Editing a minibinder against a Bacillota carboxypeptidase regulatory-like domain

The surface covered by the binder was a set of strands bearing aromatic, aliphatic and charged side chains, bordered by loops rich in aspartate. It belonged to a carboxypeptidase regulatory-like domain-containing protein from a Bacillota bacterium. All structures and binding outcomes described here were computed rather than measured.

Target sequence: MKVPEGTHDVGVEPRVDGMKPQRVTGIEVPGGNTVEKTITIGTLGLLRVRLIADGKPFNKARIEVYDDYDDYVTDLTRVAGGTFEARLPGGTYRLVIEPDDLDSYDVEFIDGIELDDGQTVESNVTLREF

Starting 88-residue minibinder: MEIYFVPLRNGSRYLVRVEREGENLIFYIQKEGEDEILEVIYEDKIAYFKLPGEEVSREKKRDYRSILFFLSRELGLEMTLRRLRVLR

The binder laid its first helix across the target's strands, while its sixth strand met the region around target Asp106 and Phe109. Each design made one edit to the running best, initially this starting sequence, and was compared with it.

The first edit, p.Arg9Leu, lowered predicted affinity. This binder loop arginine had rested against target Asp71, and leucine probably suited that acidic neighbour less well, although the design gave no reliable pose to inspect.

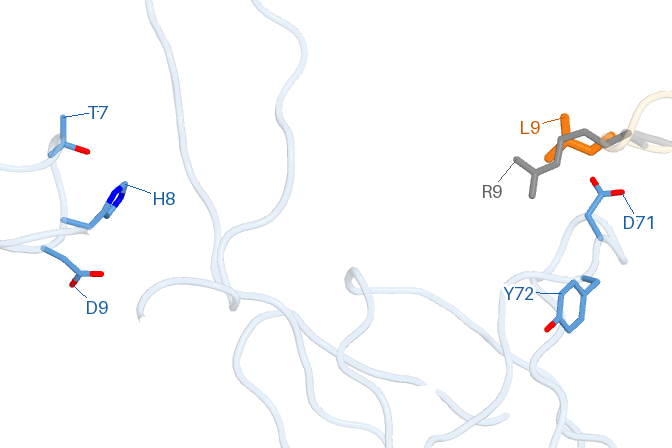
The p.Arg9Leu site, with the old side chain in gray, the new one in orange and target residues, including Asp71 and Tyr72, in blue. Dashes in these pictures mark polar contacts in a single prediction; some don't hold up in repeat predictions, and the text doesn't count them.

In the binder's helix, p.Arg62Met was expected to reduce affinity. Arginine had formed salt bridges with target Glu64 and Asp75, and had both packed against and hydrogen-bonded to target Tyr72. The new complex was uncertain, but uncharged methionine could not have replaced the salt bridges.

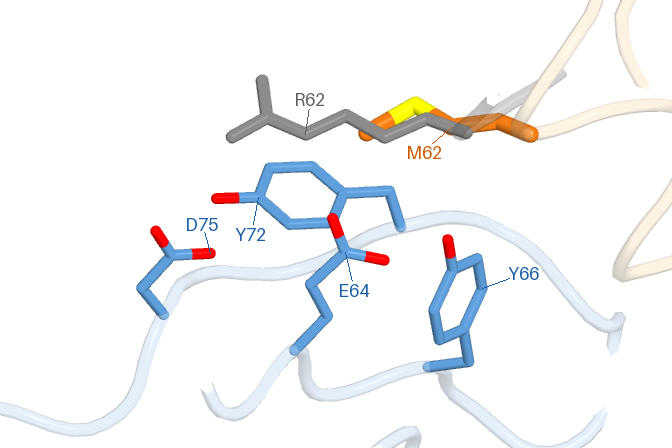
The p.Arg62Met site with target Glu64, Tyr66, Tyr72 and Asp75.

With p.Ser72Lys, further along the helix, predicted affinity rose sharply. Serine had only grazed target Arg94, whereas lysine lay against target Phe109 and formed a salt bridge with target Asp111. Its long hydrocarbon stem and charged tip apparently suited a ring next to a carboxylate. Binder Met79 and Thr80 also gained contacts with target Phe109 and Asp106, respectively. This design became the running best.

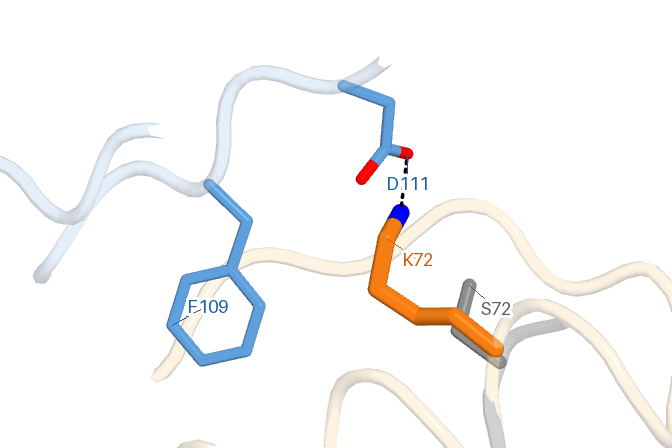
The p.Ser72Lys site with target Phe109 and Asp111.

Predicted affinity fell steeply with p.Pro52Leu. This binder loop proline had made no lasting contact with the target, and the design could not be placed reliably, so contacts did not explain the loss.

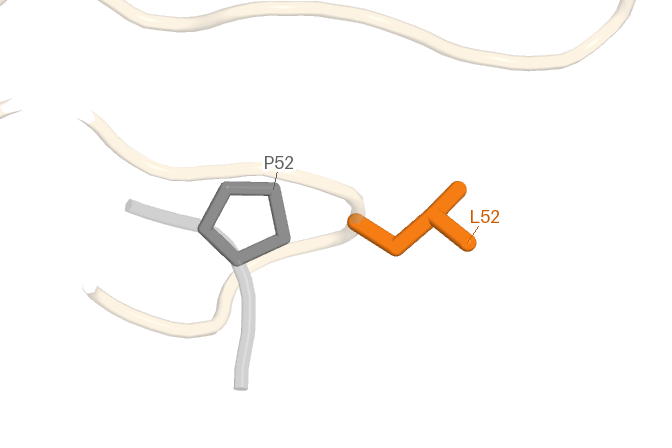
The p.Pro52Leu site, with no target residue close enough to draw.

The edit p.Glu2Lys left predicted affinity about the same and was not kept. Neither side chain, on the binder's first strand, steadily engaged the target.

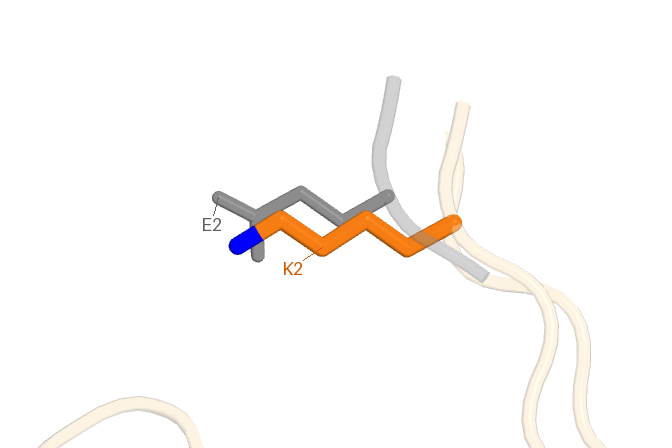
The p.Glu2Lys site, with no target residue in drawing range.

The charge reversal p.Lys72Glu was expected to reduce affinity greatly. Glutamate gave up lysine's contacts with target Phe109 and Asp111 and paired with target Arg94 instead. The binder shifted, and its Arg58 lost salt bridges to target Glu64 and Glu98. The new ion pair apparently could not repay these losses.

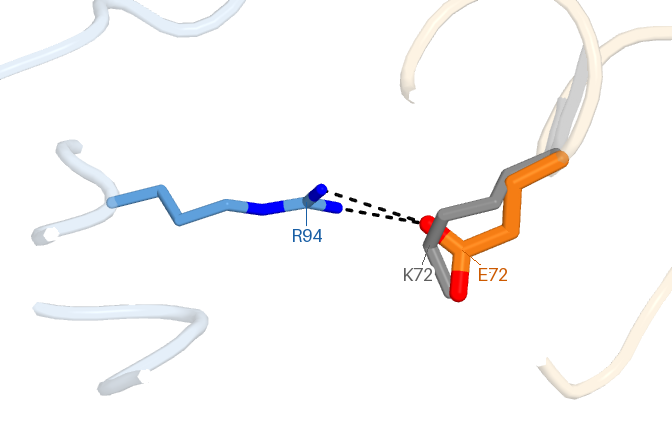
The p.Lys72Glu site with target Arg94.

Predicted affinity fell with p.Lys45Asn, in a binder loop. Neither residue held a steady contact with the target. Binder Met79 lost its packing on target Phe109, and binder Thr80 its hydrogen bond to target Asp106, but how the edit led to this was unclear.

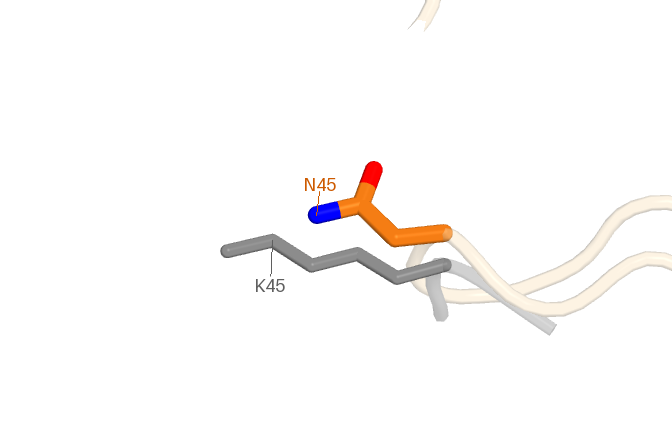
The p.Lys45Asn site, with no target residue near enough to show.

On the binder's sixth strand, p.Arg82Ile brought a large fall in predicted affinity. Arginine had formed a salt bridge with target Asp106 and leaned on target Phe130. Isoleucine instead packed against target Val107 and Phe109, with a backbone hydrogen bond to the former. Its strand neighbours gained contacts too, but binder Arg58 lost its salt bridges, suggesting that local gains came at a cost elsewhere.

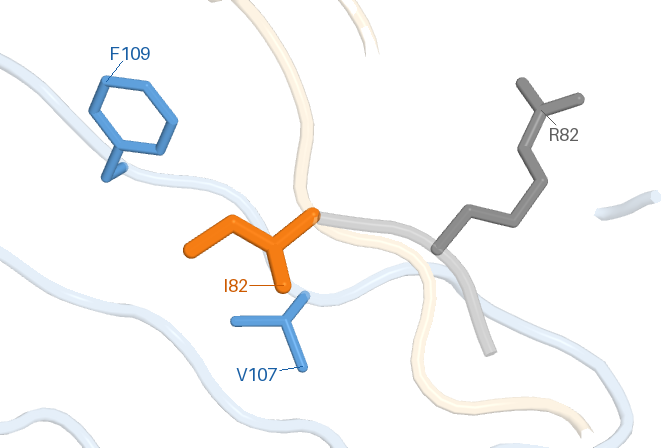
The p.Arg82Ile site with target Val107 and Phe109.

The edit p.Lys72Asn was expected to reduce affinity severely. No dependable pose emerged, but asparagine, short and neutral, was presumably unable to reproduce lysine's reach across target Phe109 to Asp111.

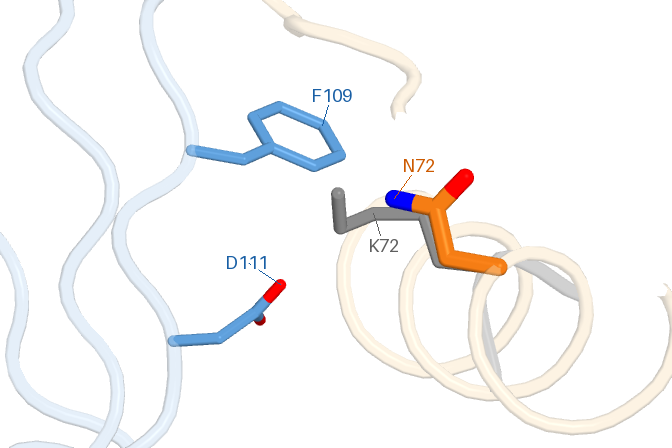
The p.Lys72Asn site with target Phe109 and Asp111.

After p.Ser66Ala, predicted affinity was essentially unchanged. The helix serine had hydrogen-bonded to the backbone of target Asp70, and alanine packed against the same residue. The hydrogen bond therefore seemed dispensable, though the running best kept serine.

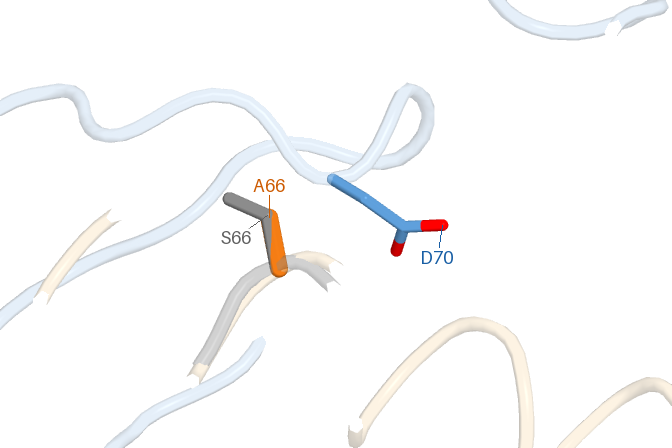
The p.Ser66Ala site with target Asp70.

Tried again, now on the binder carrying Lys72, p.Arg62Met lowered predicted affinity sharply. Here arginine had paired with target Glu64 and hydrogen-bonded to target Tyr72, while methionine again left the pose unresolved. Those contacts seemed to outweigh any repulsion from the target's own Arg62 nearby.

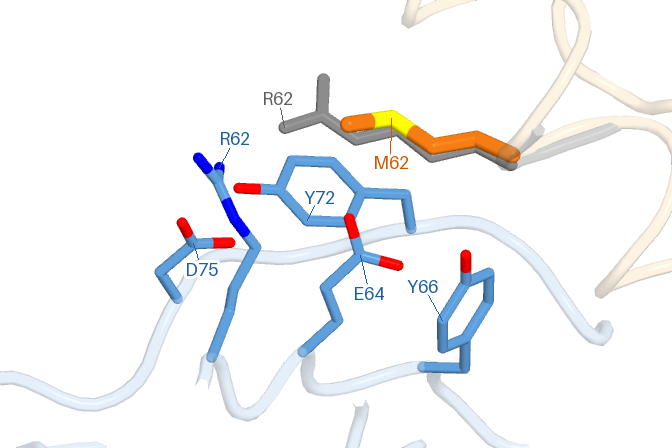
The binder's p.Arg62Met site with target Arg62, Glu64, Tyr72 and Asp75.

The helix edit p.Arg65Leu was expected to reduce affinity greatly. Leucine preserved arginine's packing against target Tyr66 and Val96 but lost the salt bridges to target Glu64 and Glu98, and binder Thr80 let go of target Asp106. The likely problem was that leucine surrendered polar contacts without finding new partners.

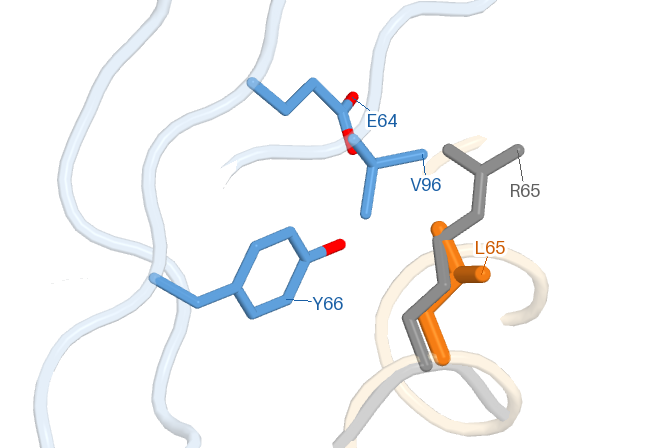
The p.Arg65Leu site with target Glu64, Tyr66 and Val96.

Predicted affinity fell steeply with p.Leu81Phe. On the sixth strand, leucine had nestled against target Val107 and Phe109, its backbone hydrogen-bonded to that of Val107. Phenylalanine kept only the Phe109 contact. The pose moved, and binder Leu68, Lys72 and Met79 all left that target ring, suggesting that the larger side chain crowded a shared site.

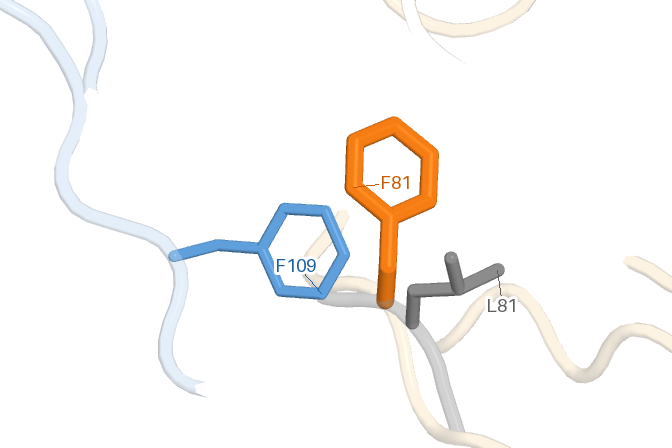
The p.Leu81Phe site with target Phe109.

The edit p.Arg9Lys made no appreciable difference to predicted affinity and was not carried forward. In the running best, arginine had formed a salt bridge with target Asp71; lysine stayed against that residue and made a backbone hydrogen bond to it. Taken with the leucine result, this suggested a preference for a long, basic side chain.

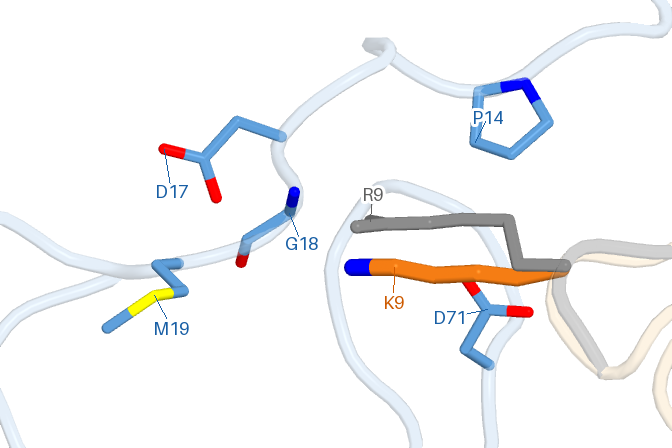
The p.Arg9Lys site with target Asp17, Met19 and Asp71.

With p.Leu81Asn, predicted affinity fell far below that of the running best. The complex could not be modelled with confidence, but a polar amide was probably a poor substitute for leucine against the nonpolar target Val107 and Phe109.

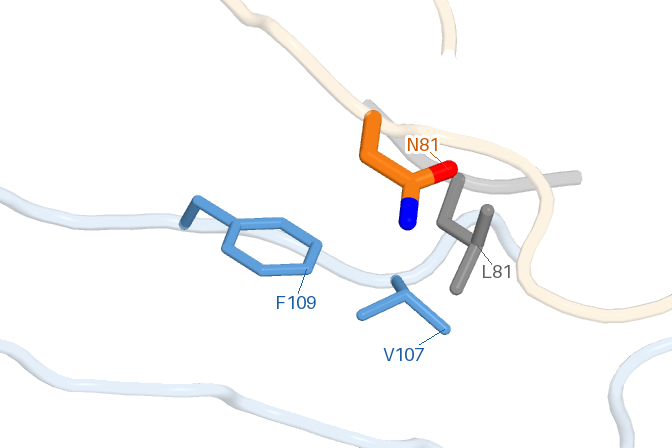
The p.Leu81Asn site with target Val107 and Phe109.

A large fall in predicted affinity followed p.Lys72Ile. Isoleucine held neither of lysine's partners, target Phe109 and Asp111, and the binder moved, its Leu68 also losing Phe109. Hydrophobic character alone seemed insufficient at this position.

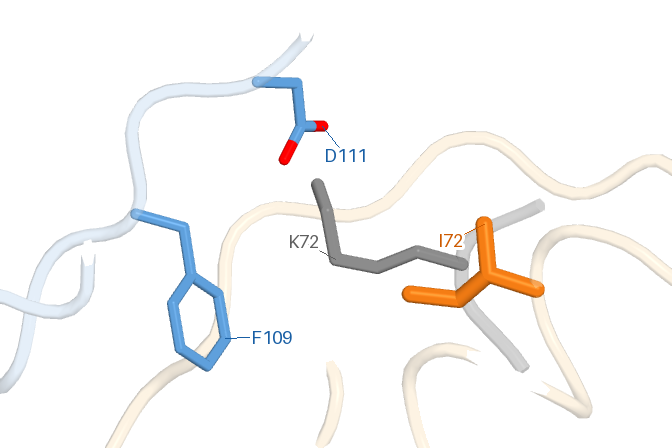
The p.Lys72Ile site with target Phe109 and Asp111.

The edit p.Arg65Tyr was expected to enhance affinity greatly. Tyrosine gave up arginine's salt bridges but still engaged target Glu98 through a hydrogen bond, and it extended the packing from target Tyr66 and Val96 to Val107 and Phe109. A broad ring with a polar tip plausibly supplied what leucine had lacked. This design, which retained binder Lys72, became the running best.

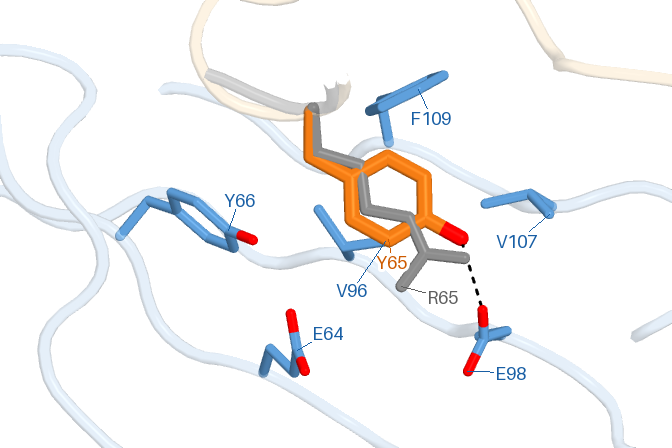
The p.Arg65Tyr site with target Tyr66, Val96, Glu98, Val107 and Phe109.

One helical turn along, p.Phe69Arg lowered predicted affinity sharply. Phenylalanine had packed against target Tyr66, Asp70, Arg94, Val96 and Phe109. In a shifted pose, arginine gained salt bridges to target Asp70 and Asp111 but lost Tyr66 and Val96. Covering this nonpolar patch appeared to matter more than adding ion pairs.

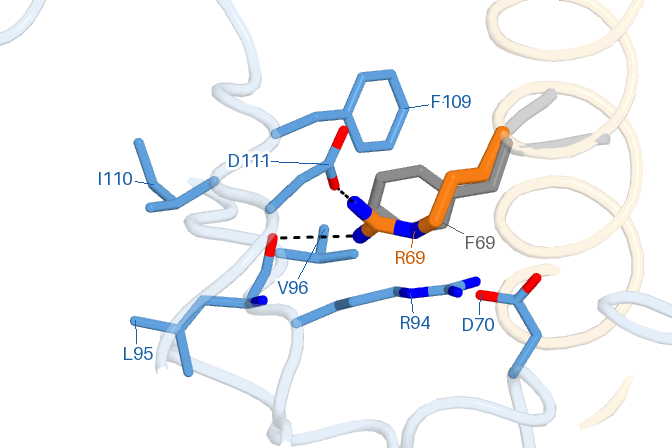
The p.Phe69Arg site with target Asp70, Arg94, Val96, Phe109 and Asp111.

Predicted affinity held about level with p.Arg85Lys, which was not kept. The binder loop arginine had hydrogen-bonded to the backbone of target Asp103, and lysine rested against that residue, apparently an even exchange.

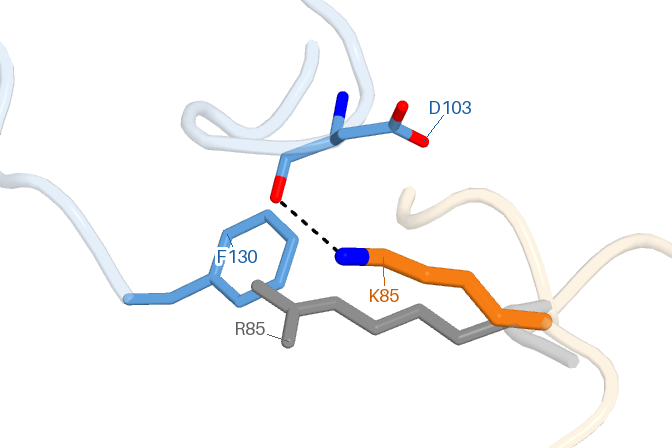
The p.Arg85Lys site with target Asp103 and Phe130.

The best design overall was p.Ser72Lys + p.Arg65Tyr, with a confidently modelled interface and a predicted affinity far above that of the start.

Final sequence: MEIYFVPLRNGSRYLVRVEREGENLIFYIQKEGEDEILEVIYEDKIAYFKLPGEEVSREKKRDYYSILFFLKRELGLEMTLRRLRVLR

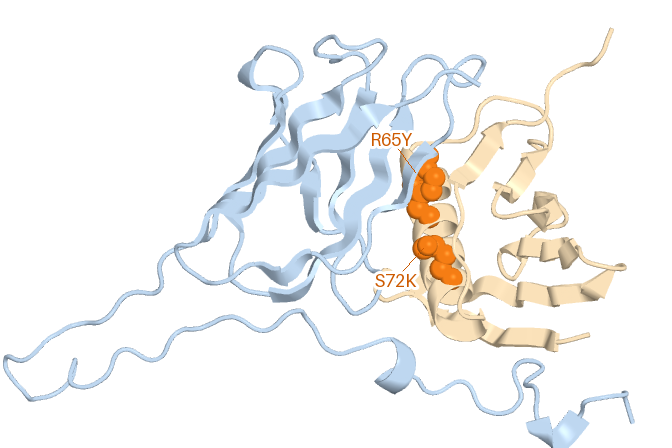
The whole final complex, with the target in pale blue, the binder in pale orange and the side chains of p.Ser72Lys + p.Arg65Tyr as orange spheres.

Against this target, the predictions favoured a closely packed centre surrounded by positive charge. At the centre, binder Tyr65, Phe69 and Leu81 together covered target Tyr66, Val96, Val107 and Phe109. Position 65 did best with an aromatic ring able to hydrogen-bond to target Glu98, position 69 with a nonpolar ring, and position 81 with a medium-sized aliphatic side chain whose backbone paired with the target's strand. Around them, long basic side chains were preferred: binder Lys72 for target Phe109 and Asp111, binder Arg62 for target Glu64 and Asp75, binder Arg82 for target Asp106, and arginine or lysine at binder position 9 for target Asp71.

The predictions argued against removing those charges, reversing the one at binder position 72, placing a bulkier or polar residue at 81, or using leucine at 65 or arginine at 69. They also favoured leaving binder Lys45 and Pro52 in place, even though neither made steady contact with the target.